Q: The target is a DUF4440 domain-containing protein from a Gemmatimonadota bacterium, or possibly one domain of it.

Target sequence: MEPQSSFKPRKNGSGRSPLLVAACALLPSLCGAQVDSASIRQVLAAEDRRFGAMVHADTSALGQLLATDLTYTHTDGAQNTRAEFLRIVGTGALRYASIAPEAREVRVFGSSAIVTGQSAMRVEAGGQAHAFRIRYLAVYRHGVRGWELIAWQSTRLPT

Starting minibinder: SEDEEIFSAPFNRQLLPHFKKFPDKKKKEFRRLYRKAKKKGKFTDADFAKLFFKVWKKANGGKPVPFEDLV

Predicted structure:
């Protein structure tokens, strides 16, 4: 693979250099780690902002963090659109008292990312409060406003 | 149906299966209280949830109801 001596670093234009393709084929794990580190930080920052907006019931900020084609799936299998989820949070029908992510793994695929994680949750509805933990999968897409949630699904962990 | 209309808001739709399990007296009690509250105005989705959980607790023998699966 050292024979890539014909590599022309100044010619980054329209062509995908054979050297770039060969380099990715040689060390995919190393290339993946270096390419994804900034995106991983950005995705986690967007998720932290989303959790904060949910906890504060800040539907203006929350709306900027949710894709227009969002599917938000609750632990009972009920699924909300972006508008429906914003209404739930905005009316206080369900209040997120705290969201404390514990372990999170981010995988970035160009303009898409998957977060798998666990979180301690404290929620309130109908004058009742509950604390529990979830395991979740969240899918983000990088758009004009940054990383936006396009899909959420969670499972309640045993207590 | 009338109950599906009553429970049409996004969070409230998740409560309808639990309502269907209420004793008939508790279903009638909830519908009466709902209609009374709606007539007064300013009845939010949060107000709906408070009312529903109050009647649900009575239907559940006074014990708190588990709602973690609704989150």
């Amino acid at each position: 693979m050292e024979p890539q001596s014909s590599f022309k670093p100044r010619k980054n234009g329209s062509g995908r250099s054979p050297l770039l393709v060969a380099a990715c084929a040689l060390l995919p794990s190393l290339c993946g780690a270096q390419v994804d580190s900034a995106s991983i930080r950005q995705v986690l920052a967007a998720e932290d902002r989303r959790f904060g907006a949910m906890v504060h019931a800040d539907t203006s900020a929350l709306g900027q963090l949710l894709a227009t084609d969002l599917t938000y799936t609750h632990t009972d299998g009920a699924q909300n659109t972006r508008a429906e989820f914003l209404r739930i949070v905005g009316t206080g029908a369900l209040r997120y008292a705290s969201i404390a992510p514990e372990a999170r793994e981010v995988r970035v695929f160009g303009s898409s990312a998957i977060v798998t994680g666990q979180s301690a949750m404290r929620v309130e509805a109908g004058g009742q409060a509950h604390a529990f933990r979830i395991r979740y999968l969240a899918v983000y897409r990088h758009g004009v406003r940054g990383w936006e949630l396009i899909a959420w699904q969670s499972t309640r962990l045993p207590t | 149906s009338e109950d599906e209309e009553i429970f049409s808001a996004p969070f409230n739709r998740q409560l309808l299966p639990h309502f269907k399990k209420f004793p008939d007296k508790k279903k009638k009690e909830f519908r009466r209280l709902y209609r009374k509250a709606k007539k007064k105005g300013k009845f939010t989705d949060a107000d709906f949830a408070k009312l529903f959980f109050k009647v649900w607790k009575k239907a559940n023998g006074g014990k708190p109801v588990p709602f973690e699966d609704l989150v």

Where is the site?

A: It spans a target helix carrying E84, R87 and I88, loops carrying T75, D76 and L94, and strands carrying V123, H130, F132 and R156. The binder meets it with helices 2 and 4 and a C-terminal tail. All structures and outcomes here are computed predictions about that interface, not measurements.

Q: What does F11W/V71H do to the binder? F11, in helix 2, rests on target I88, A93, L94 and A125. V71, the tail's tip, hydrogen-bonds to target T75 and touches L94, V123 and F132.

A: Predicted binding is greatly reduced. No reliable pose emerges, perhaps because these greasy patches tolerate extra bulk or polarity poorly.

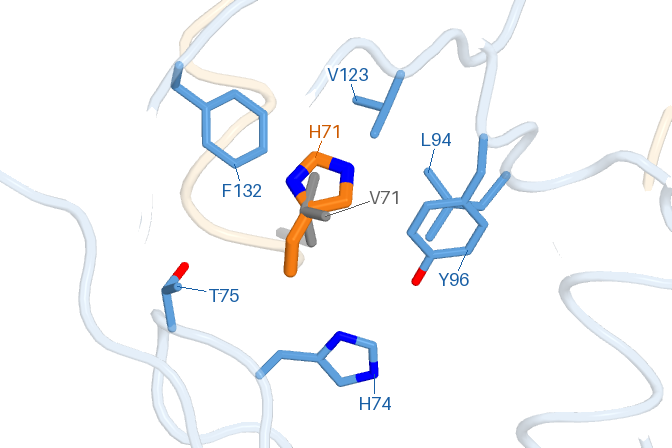
V71H beside target T75, L94, V123 and F132, with the old side chain gray, the new orange and target residues blue. Dashes in these pictures mark polar contacts in a single prediction; the text counts only contacts that most of the models share.

Q: And Q14F/F67Y? Q14, in helix 2, hydrogen-bonds to target D76 and touches A78, while tail residue F67 lies along target V123 to A125 and Q128 to H130.

A: It ranks far lower, with no dependable placement. Phenylalanine cannot make Q14's hydrogen bond, and tyrosine's hydroxyl may fit badly.

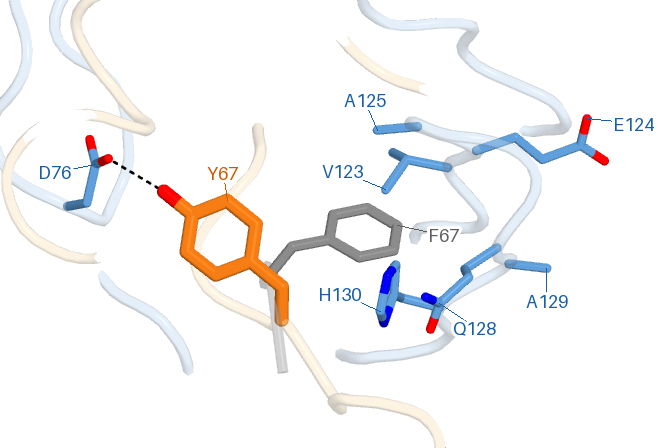
F67Y with target V123, A125 and H130.

Q: What about F53N/L70F? F53, in helix 4, leans on target A125, G126 and Q128. L70, in the tail, only grazes target H74, T75, D76 and L94.

A: This comes out ahead in the prediction and becomes the best design so far. N53 hydrogen-bonds to the backbone of target G126, and F70's backbone to target H74. A small amide plausibly suits that exposed glycine turn, though neither substitution is tested alone.

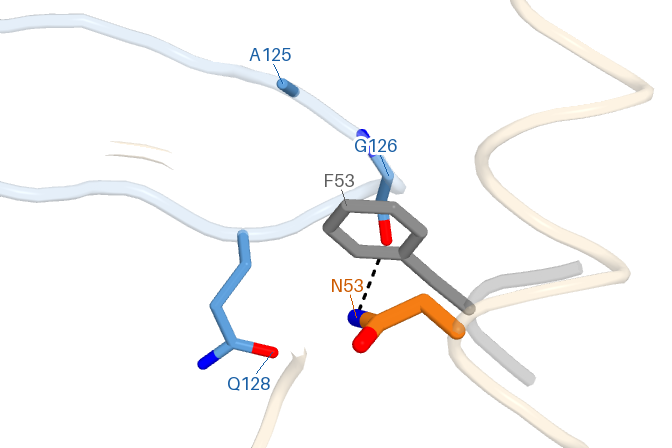
F53N with target A125, G126 and Q128.

Q: From there, A46G/F67L? A46, in helix 4, brushes target T91 to A93, and F67 now touches target A125, G126 and H130.

A: The pair is predicted to impair binding. G46 gains a backbone hydrogen bond to target T91, but L67 finds no lasting contact. Leucine may lack the ring's reach, and glycine can loosen a helix.

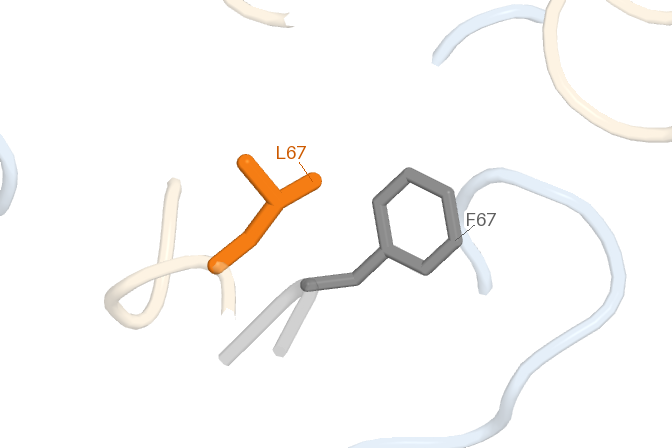
F67L, with the old binder laid onto the new pose and no target residue close enough to draw.

Q: How does P10D/R13K fare? In helix 2, P10 sits against target E84, R87 and I88, and R13 forms a salt bridge with E84.

A: It ranks lower. D10 pairs with target R87 but lies near the like-charged E84, and both binder salt bridges, from positions 13 and 45, disappear. Repulsion and those losses probably outweigh the gain.

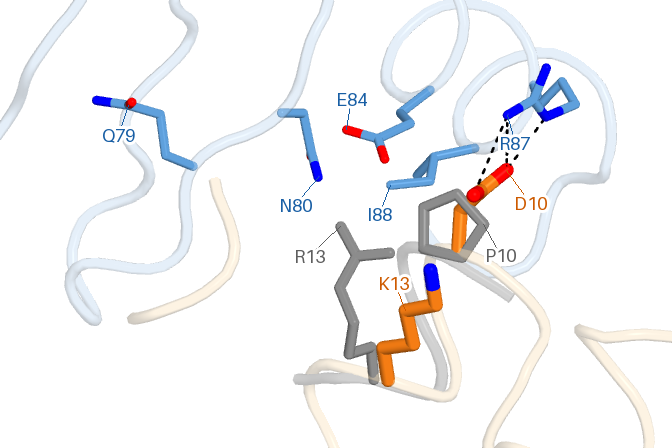
P10D/R13K with target E84, R87 and I88.

Q: And D45E/D69E? D45, in helix 4, pairs with target R87 and touches T91. Tail residue D69 pairs with target R156 and bonds to D76 through its backbone.

A: Predicted binding is reduced. E45 keeps its contacts, whereas E69 loses the bridge to target R156, suggesting that length matters there as well as charge.

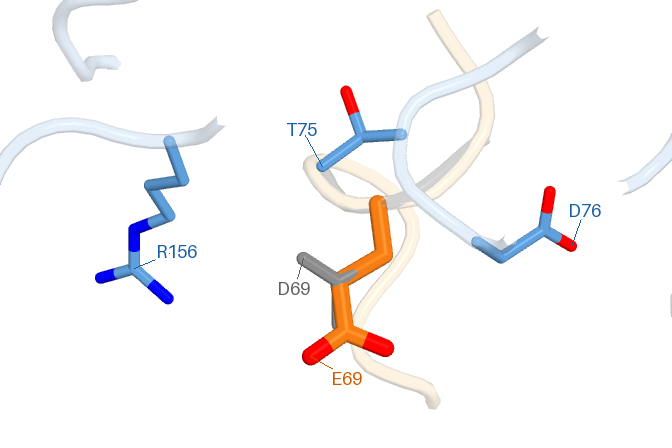
D69E with target T75, D76 and R156.

Q: What of F11N/E68P? F11 covers its hydrophobic patch, while tail residue E68 hydrogen-bonds to target H130, touches F132 and pairs with R156.

A: It falls far behind in the prediction, without a trustworthy pose. Asparagine is a poor partner for greasy residues, and proline may distort the tail.

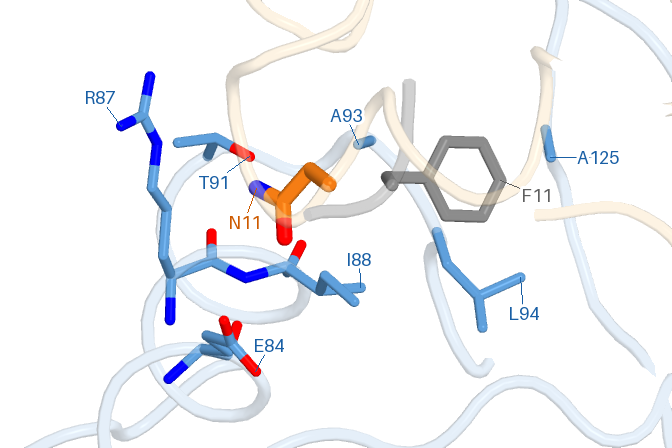
F11N laid onto the earlier design's pose, near target I88, A93, L94 and A125.

Q: R13K/D45Y alters the binder's partners for target E84 and R87. What follows?

A: This ranks much lower, and its placement is uncertain. Tyrosine cannot form a salt bridge, and lysine already failed to hold target E84, so both links may be gone.

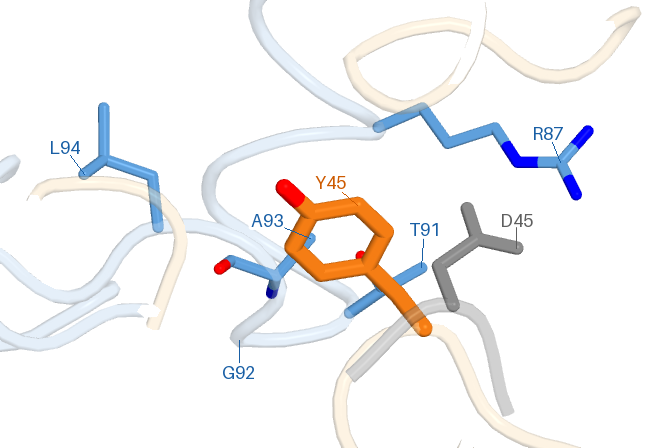
D45Y laid onto the earlier design's pose, near target R87 and T91.

Q: And F11W/K57R? F11 spans target I88 to A125 across its patch, and K57, in helix 4, hydrogen-bonds to target Q128.

A: Predicted binding drops sharply. W11 keeps target I88, A93 and L94 but misses A125, and R57 holds nothing steadily. The larger ring may sit awkwardly, though the lost hydrogen bond could also contribute.

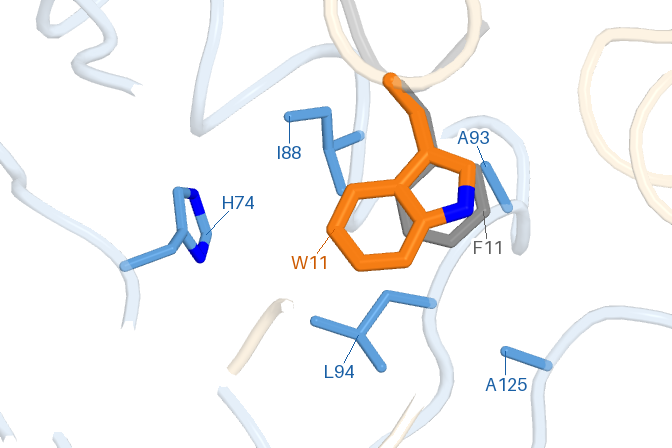
F11W with target I88, A93, L94 and A125.

Q: What about F22L/F70L? F22, in a binder loop, has no persistent target contact, and F70's backbone bonds to target H74.

A: Binding is predicted to improve, making this the best design so far. The restored L70 rests on target D76, binder D69 and V71 gain backbone bonds to target T75, and V71 gains contact with target L94. The tail may settle better. L22 still makes no steady contact, so its role is unexplained.

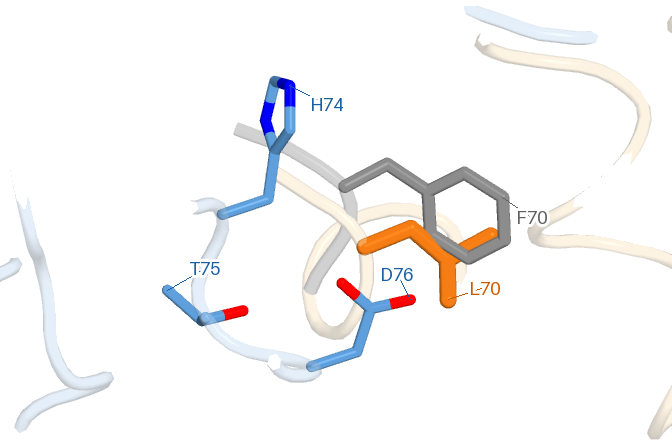
F70L with target H74, T75 and D76.

Q: On that background, F11L/L70H? F11 occupies its usual patch, and L70 touches target D76.

A: It ranks far lower, with no convincing pose. Leucine may cover less of the patch than phenylalanine, but histidine's share cannot be separated out.

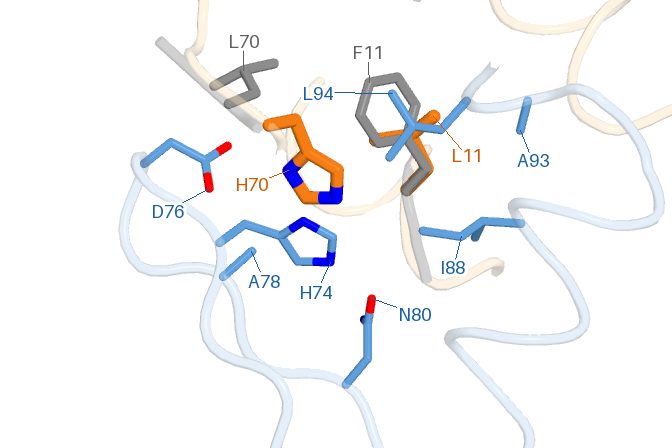
F11L/L70H with target H74, D76, I88 and L94.

Q: And P10H/F11V, in the neighbors that share target I88?

A: Predicted binding is heavily impaired, and the pose is unreliable. Histidine may crowd the target helix, while valine is probably too short for the patch.

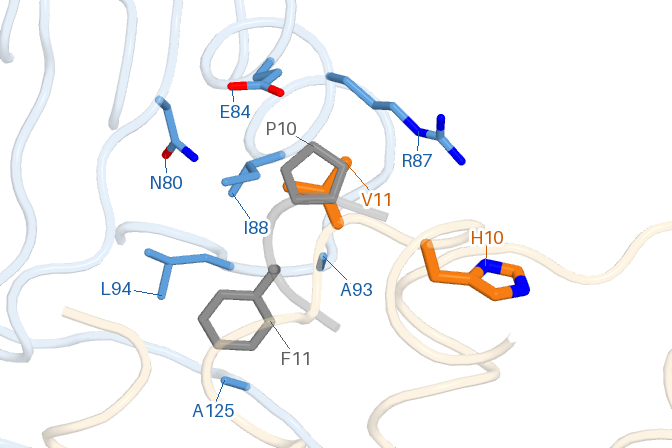
P10H/F11V laid onto the earlier design's pose, near target E84, R87, I88 and L94.

Q: How about D69I/L70I? D69 bonds to target T75 and pairs with R156, and L70 rests on target D76.

A: The variant comes out far behind in the prediction. I69 reaches target H130 and F132, and I70 adds H74 and L94. However, the R156 salt bridge goes, as does binder Q14's bond to target D76. Extra packing apparently cannot replace those polar links.

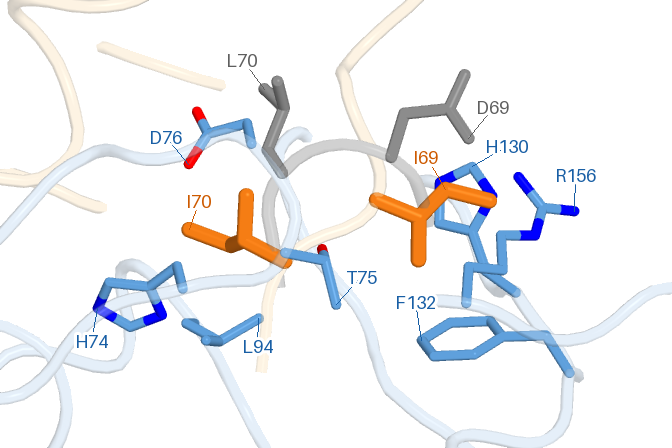
D69I/L70I with target D76, H130, F132 and R156.

Q: What does A49L/E68Q do? A49, in helix 4, just skims target G126. E68 hydrogen-bonds to target H130 and touches F132 and R156.

A: It ranks much lower and yields no credible pose. Leucine might crowd the turn at target G126, but no contacts are available to settle the cause.

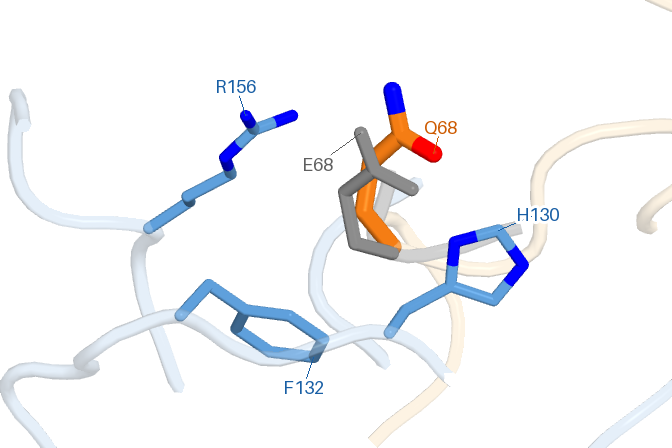
E68Q with target H130, F132 and R156.

Q: And F11M/D45E? F11 lies on target I88, A93, L94 and A125, and D45 on target R87 and T91.

A: Predicted binding is greatly reduced. E45 keeps its salt bridge, M11 misses target A125, and binder V71 trades a bond to target T75 for one to S154. Flexible methionine may be a poor substitute for a flat ring.

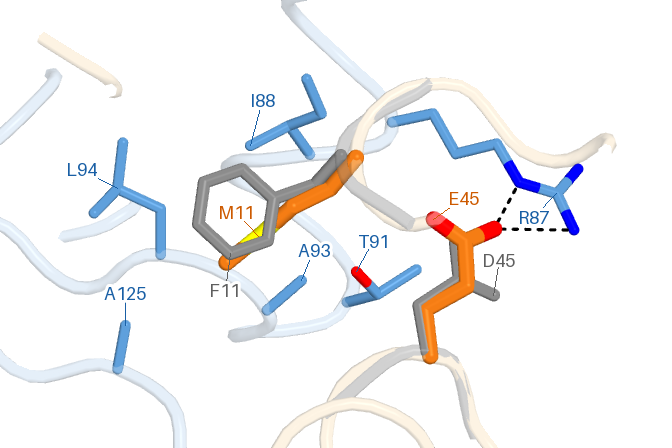
F11M/D45E with target R87, I88, L94 and A125.

Q: What about V65F/E68A in the tail? V65 scarcely meets target H130, while E68 hydrogen-bonds to it and touches target F132 and R156.

A: Predicted binding is improved, and both substitutions stay. A68 nestles against target H130 and F132, binder L70 gains a backbone bond to target H74, and F65 remains peripheral. Glutamate is evidently dispensable here, and a small side chain may let the tail lie closer, though either substitution could be responsible.

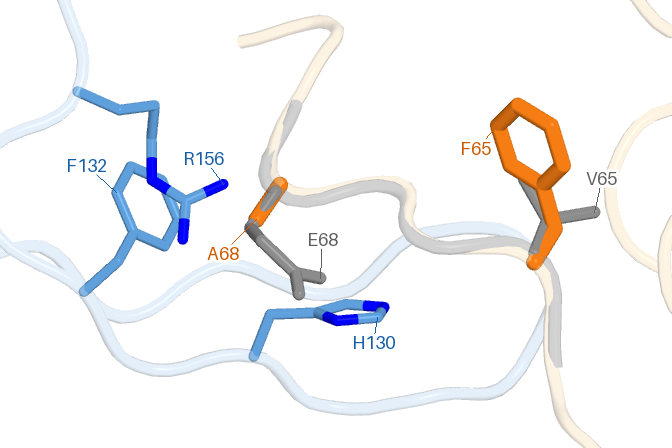
V65F/E68A with target H130, F132 and R156.

Q: Which design is best overall?

A: That one, carrying F22L/F53N/V65F/E68A. It ranks far higher than the start, with a confidently predicted interface.

Final sequence: SEDEEIFSAPFNRQLLPHFKKLPDKKKKEFRRLYRKAKKKGKFTDADFAKLFNKVWKKANGGKPFPFADLV

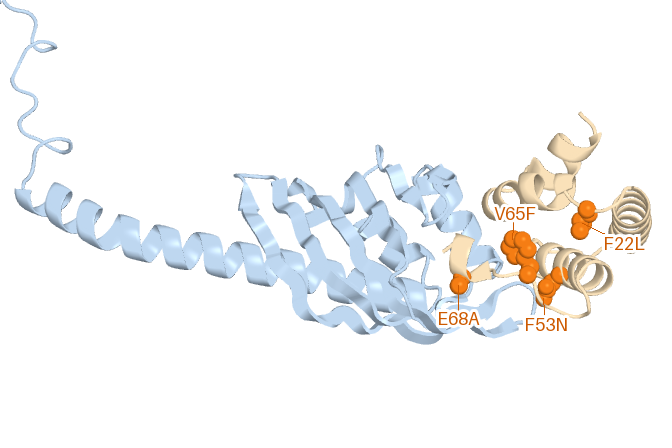
The final complex, with the target pale blue, the binder pale orange and side chains that differ from the start as orange spheres.

Q: So what does this target want from a binder?

A: Substitutions always come in pairs, so single-position lessons are inferences. The predictions favor phenylalanine at binder position 11, over target I88, A93, L94 and A125, since every variant replacing it ranks far lower. Around it they favor compact P10, Q14 bonded to target D76, R13 paired with target E84, and D45 with target R87. Small, polar N53 suits the backbone of target G126.

In the tail, they favor aromatic F67 against target A125 and H130, small A68, short acidic D69 for target R156, and L70. Hydrophobic V71 lies against target L94, V123 and F132, while the tail's backbone bonds to target H74 through D76. The predictions disfavor resizing F11, placing an acid beside target E84, and trading salt bridges for more hydrophobic contact.